# Fitting a minibinder to a SnoaL-like domain

The site on this SnoaL-like domain-containing protein from Pseudonocardiaceae poses a mixed chemical problem. Its helices display nonpolar side chains close to charged ones, and its loops expose backbone groups. A binder has to cover the oily surface without stranding polar atoms that would otherwise be in water.

Target sequence: MQTTVHRLYAALAAGDVPAAAAVLRPDAVLHVPGTHPLAGEHAGIPAILEFLSATRARSDAGERIDVLDVLDGRDHVAVYCRVRAERGPATLDNPTVHLLRLEDDRVAEIWFHNREQAPVDAFWSGR

Starting binder, 88 residues: SKEEQRRRTVAEVQRRLRERFPGFAIQWALLLGPDGEWVYYFYALPPDDREPPDVFSITQEEAERPLSPEVLRDLEDFAREAAAARAR

The structures here are computed, as is every effect on binding, so nothing below is a measurement.

The starting binder lays strands 1 and 2 across the target's helices, while a loop reaches target R25 and R106. Each candidate makes one replacement in the baseline, the best design so far, and is compared with it. Residues belong to the binder unless marked as the target's.

## Strand 1, its loop and helix 1

Problem 1. L32, on strand 1, lies against target R56 and A57, and its backbone hydrogen-bonds to target S53 and R56. What does L32K do?

Solution. The replacement is predicted to be deleterious. Lysine keeps the backbone bonds but loses target A57. A positive charge beside an arginine is probably a poor trade for leucine's nonpolar tip.

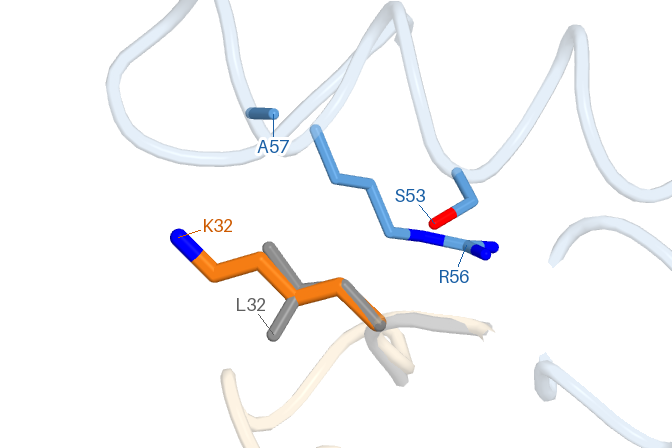
L32K beside target S53, R56 and A57, with the old side chain gray, the new one orange and target residues blue. Only one of the repeated predictions is pictured each time, with dashes for its possible hydrogen bonds; the text counts only contacts that most of the models share.

Problem 2. R16, on helix 1, has no consistent contact with the target. How does R16V fare?

Solution. It is predicted to be neutral. Valine also stays clear of the target, which likely explains why losing the charge matters little.

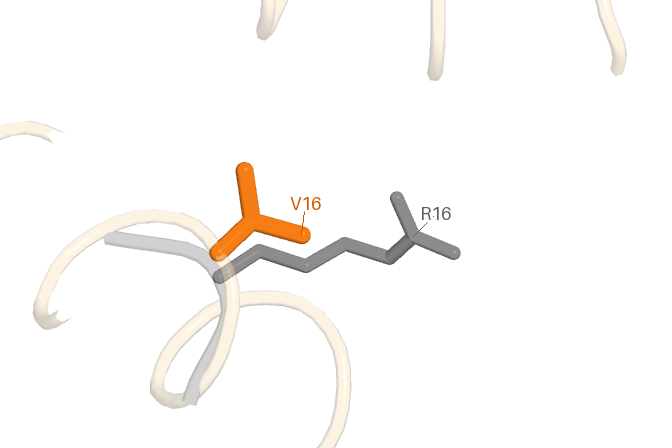
R16V, with no target residue near enough to draw.

Problem 3. P34, in the loop after strand 1, rests against target G15 and R56. What follows from P34W?

Solution. The predicted effect is deleterious. Tryptophan keeps both neighbours, adds target A14 and hydrogen-bonds to the backbone of target A13, but L32 loses its backbone bond to target R56. Accommodating the large ring may shift the end of the strand.

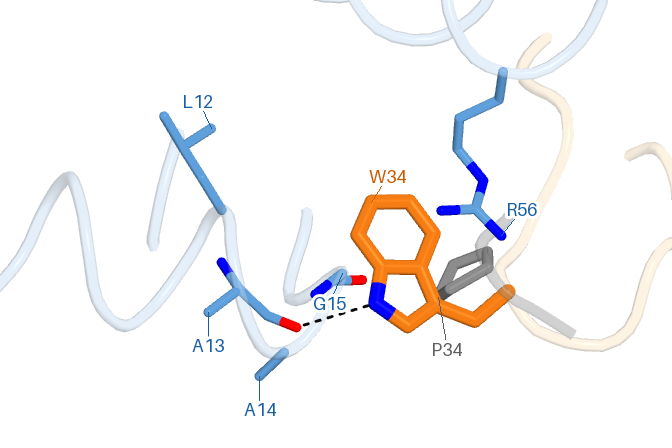
P34W with target A13, A14, G15 and R56.

Problem 4. L32T puts a short, polar side chain where leucine meets target R56 and A57. What is the result?

Solution. This is predicted to be strongly deleterious, and the binder can no longer be placed on the target with confidence. Lost nonpolar coverage could contribute, but there are no reliable contacts to check.

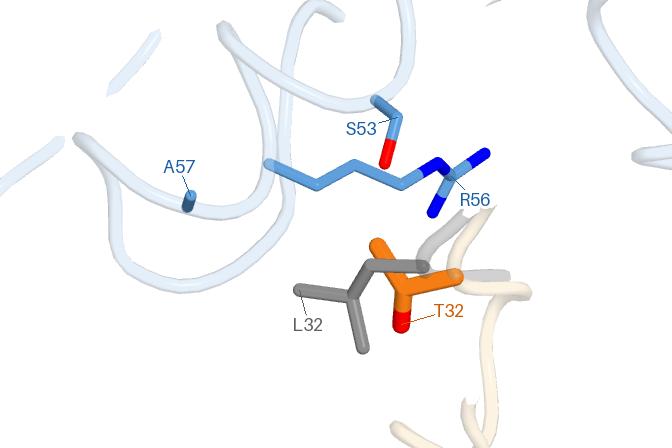
L32T near target S53, R56 and A57.

## Strand 1 against the target's helices

Problem 5. L31 sits among target V17, L49, E50 and S53. How does L31H compare?

Solution. Histidine is predicted to be deleterious. It gains a hydrogen bond to the backbone of target L49 but loses target E50. Elsewhere, Q27 slips from target P46 and Y43 from target A21. A flat, polar ring seems to fit less well, despite the new bond.

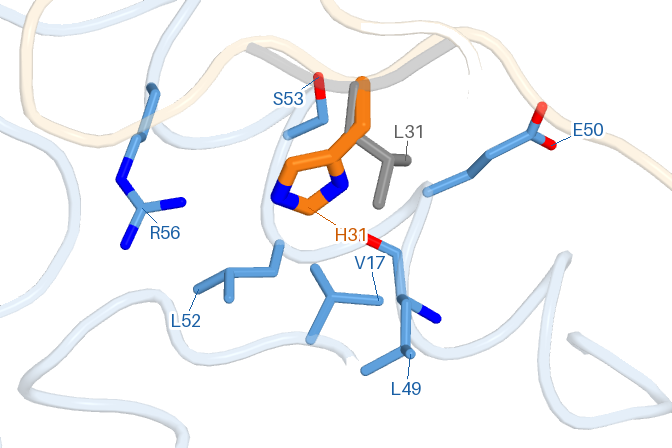
L31H with target V17, L49, E50 and S53.

Problem 6. L31V shortens the same leucine by one carbon and keeps it nonpolar. What happens among target V17, L49, E50 and S53?

Solution. The change is predicted to be deleterious. Valine only grazes target V17, L49 and S53 and misses target E50, although L32 now leans on target S53. The side chain is probably too short to fill the space.

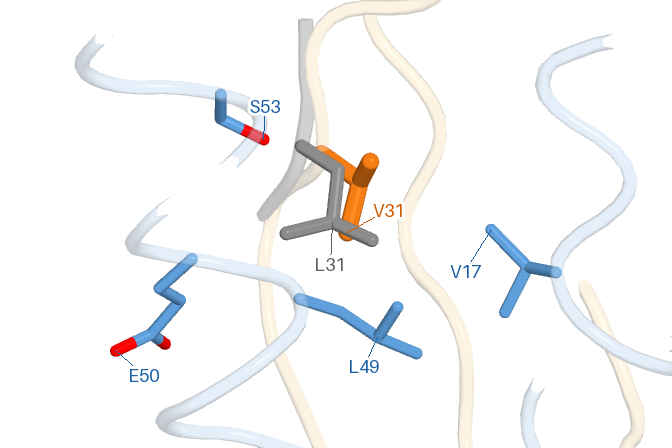
L31V with target V17, L49, E50 and S53.

Problem 7. L31M offers those same target residues a flexible, unbranched side chain of about leucine's volume. What is its effect?

Solution. Methionine is predicted to be strongly deleterious. It still reaches target V17, L49 and S53, losing only target E50, so the contacts do not explain the size of the drop. Leucine's branched shape may matter as well as its nonpolar character.

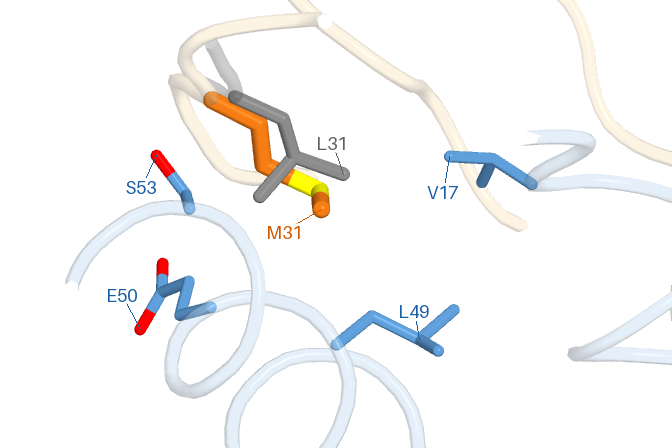
L31M with target V17, L49, E50 and S53.

Problem 8. L32H swaps the leucine beside target R56 and A57 for an aromatic ring. How does this candidate do?

Solution. The prediction is strongly deleterious, and the modelled binding position becomes uncertain, as with threonine. A polar side chain may suit this spot poorly, though no dependable structure shows why.

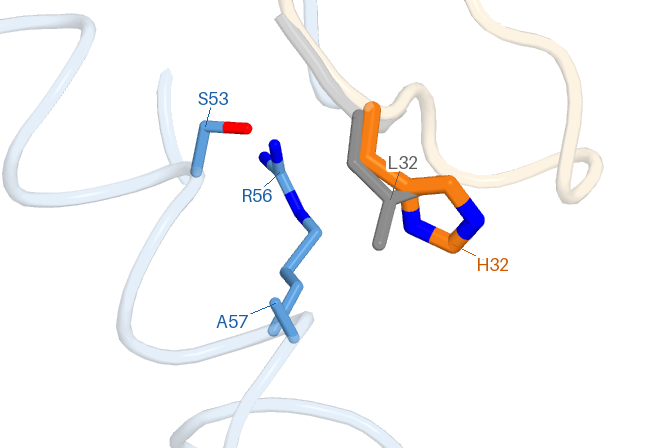
L32H near target S53, R56 and A57.

Problem 9. G33, at the end of strand 1, only brushes target R56. What does G33Q do?

Solution. It is predicted to be beneficial, and Q33 enters the baseline. Glutamine settles against target G15 and hydrogen-bonds to its backbone. P34 gains target A14, while L31 loses target V17. The likely advantage is an amide that reaches exposed backbone where glycine has no side chain to offer.

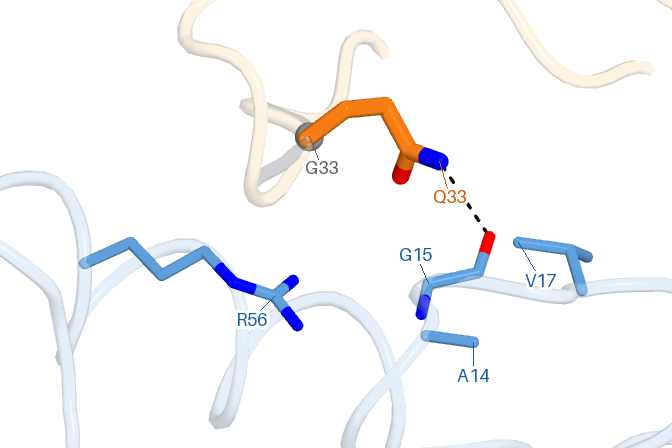
G33Q with target A14, G15, V17 and R56.

Problem 10. With Q33 present, L31 touches target L49, E50 and S53. How does L31V fare in this setting?

Solution. Here it is predicted to be strongly deleterious. Valine again makes only glancing contact with target V17, L49 and S53, and L32 again picks up target S53. Short reach remains the likely problem, but the contacts do not show why the penalty is larger.

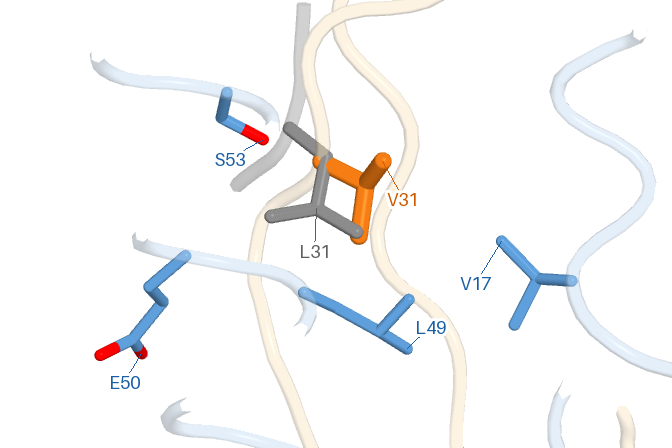
L31V in the Q33 design, with target V17, L49, E50 and S53.

## Strand 2 and the neighbouring strand

Problem 11. Y41, on strand 2, lies against target V17. What comes of removing its hydroxyl with Y41F?

Solution. The replacement is predicted to be beneficial, so the baseline now carries Q33 and F41. The ring still meets target V17, and no new contact explains the gain. Plausibly, a wholly nonpolar ring is easier to bury beside valine.

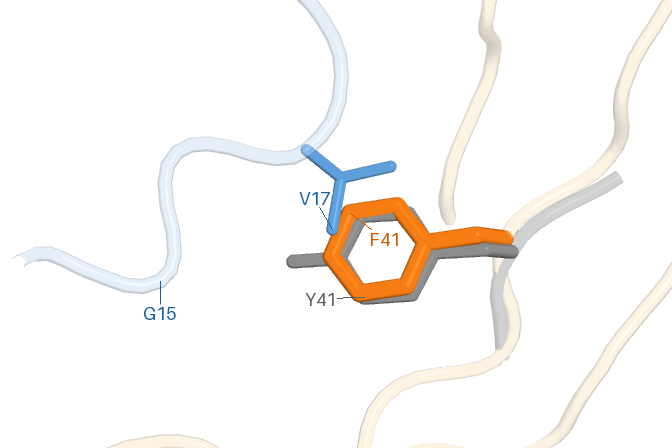
Y41F with target G15 and V17.

Problem 12. L32R places arginine on strand 1, where leucine touches target R56 and A57. What is the outcome?

Solution. Arginine is predicted to be deleterious. Like lysine, it preserves the backbone bonds to target S53 and R56 and gives up target A57. Their long hydrocarbon stems may partly mimic leucine, which could explain why both hold a pose when threonine and histidine do not.

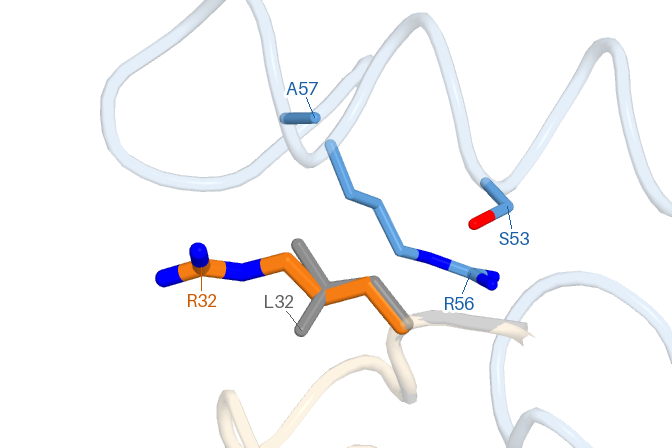
L32R with target S53, R56 and A57.

Problem 13. L45, on strand 2, makes no lasting contact with the target. What does L45F change?

Solution. The effect is predicted to be beneficial, and F45 joins Q33 and F41 in the baseline. The ring reaches target P26, I45 and P46. Aromatic faces sit well against proline rings, and phenylalanine probably covers a nonpolar patch just beyond leucine's reach.

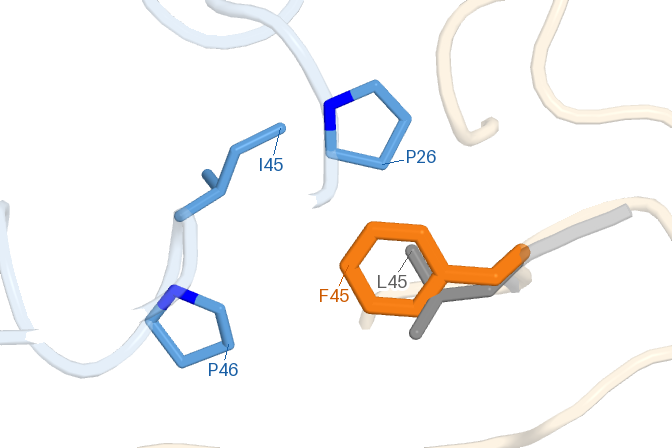
L45F with target P26, I45 and P46.

## Around the rim of the interface

Problem 14. R7, on helix 1, does not regularly touch the target. What is the effect of R7K?

Solution. The prediction is neutral. Lysine keeps the positive charge and likewise finds no partner on the target, so the interface probably senses little difference.

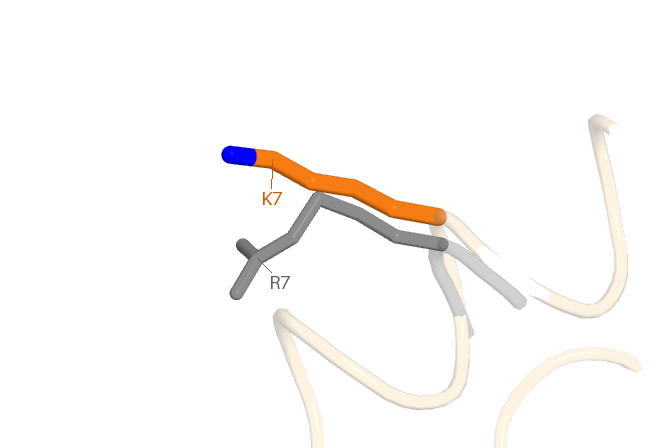
R7K, with no target residue close enough to show.

Problem 15. W28 belongs to strand 1 and has no steady partner on the target. How does W28Y fare?

Solution. This candidate is predicted to be neutral, and tyrosine makes no contact either. Side chains alternate sides along a strand, so position 28 presumably points away while positions 27 and 29 face the target.

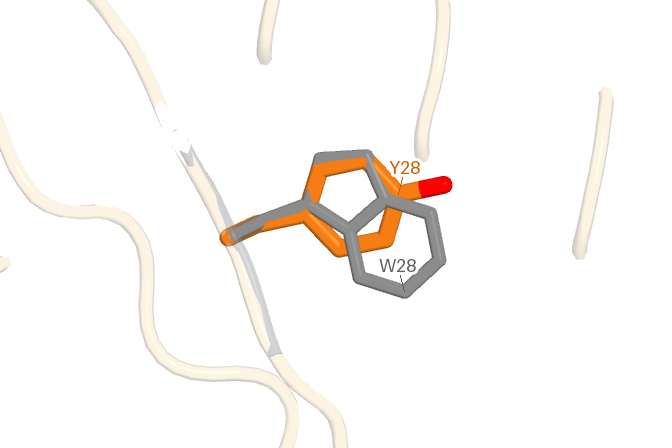
W28Y, with no target residue within drawing range.

Problem 16. E37, on strand 2, forms no persistent contact with the target. What does reversing its charge with E37R do?

Solution. The reversal is predicted to be neutral. Arginine also stays off the target, and either charge is probably too distant to matter much.

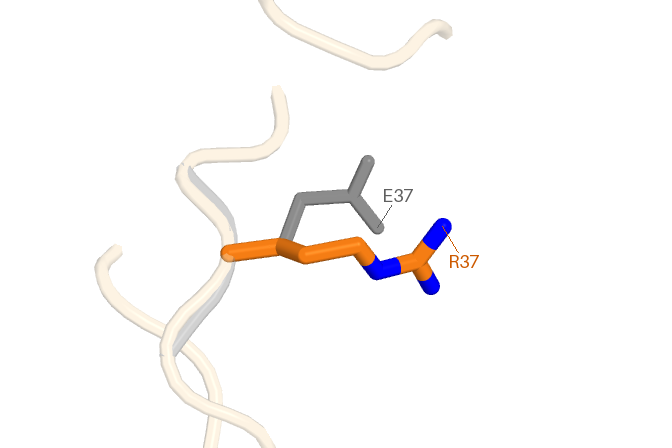
E37R, with no target residue near enough to appear.

Problem 17. In the current baseline, Q27 on strand 1 only skims target P46. What happens with Q27K?

Solution. Lysine is predicted to be neutral, and the baseline keeps Q27. The faint contact disappears, which suggests that it contributes little.

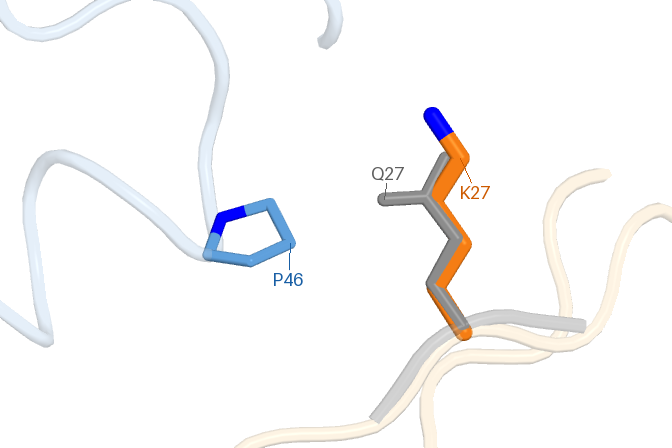
Q27K near target P46.

Problem 18. P34 now touches target A14, G15 and R56. How does P34Y compare?

Solution. It is predicted to be strongly deleterious. Tyrosine keeps target A14 and G15 but loses target R56, and the distant P53 loses target A21. As with tryptophan, replacing compact, rigid proline with a bulky ring may disturb how the binder sits.

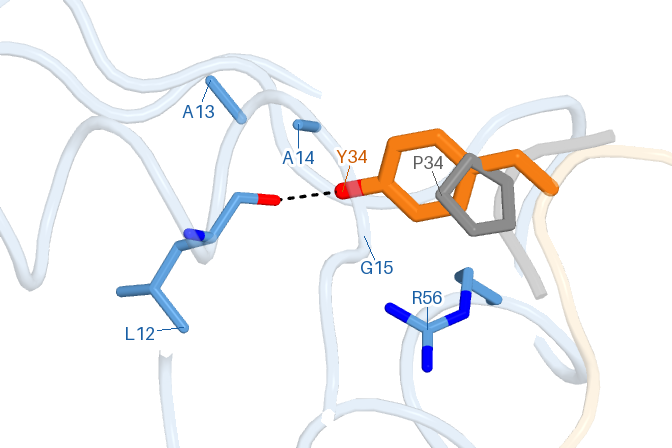
P34Y with target A13, A14, G15 and R56.

## The whole interface

The best design combines G33Q, Y41F and L45F. It is predicted to bind far better than the starting design, and its interface is modelled with confidence.

Final binder: SKEEQRRRTVAEVQRRLRERFPGFAIQWALLLQPDGEWVYFFYAFPPDDREPPDVFSITQEEAERPLSPEVLRDLEDFAREAAAARAR

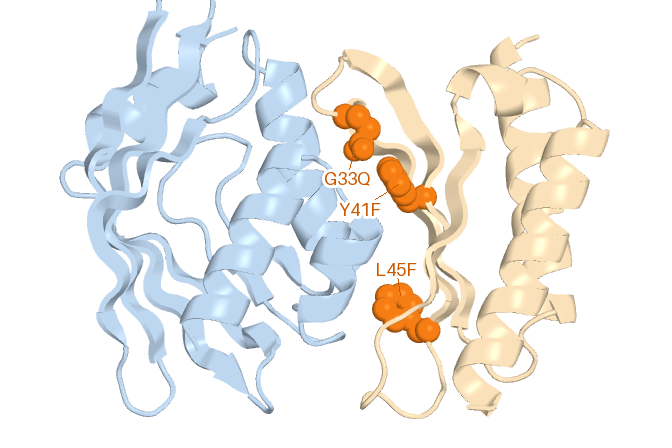
The final complex, with the target pale blue, the binder pale orange and the side chains that differ from the start as orange spheres.

The predictions favor leucine at both central positions of strand 1. L31 fits against target L49, E50 and S53, while L32 covers target R56 and A57 and makes backbone hydrogen bonds to target S53 and R56. Beside them, the models prefer glutamine at 33, bonding to the backbone of target G15, and compact proline at 34. On strand 2 they favor nonpolar aromatic rings, with F41 on target V17 and F45 on target P26, I45 and P46.

Other modelled contacts go untested. A29 meets target E50, Y43 covers target V17, I45, P46 and L49, and P52, P53 and V55 touch the target's helical surface from P18 to A22. D49 forms a salt bridge with target R25, and both D49 and R50 make backbone hydrogen bonds with target R106.

The replacements tried at 7, 16, 27, 28 and 37 make little predicted difference. The predictions argue against shorter, unbranched or polar substitutes for L31, charged or polar side chains at 32, and large aromatic rings at 34, even when the newcomer brings a hydrogen bond of its own.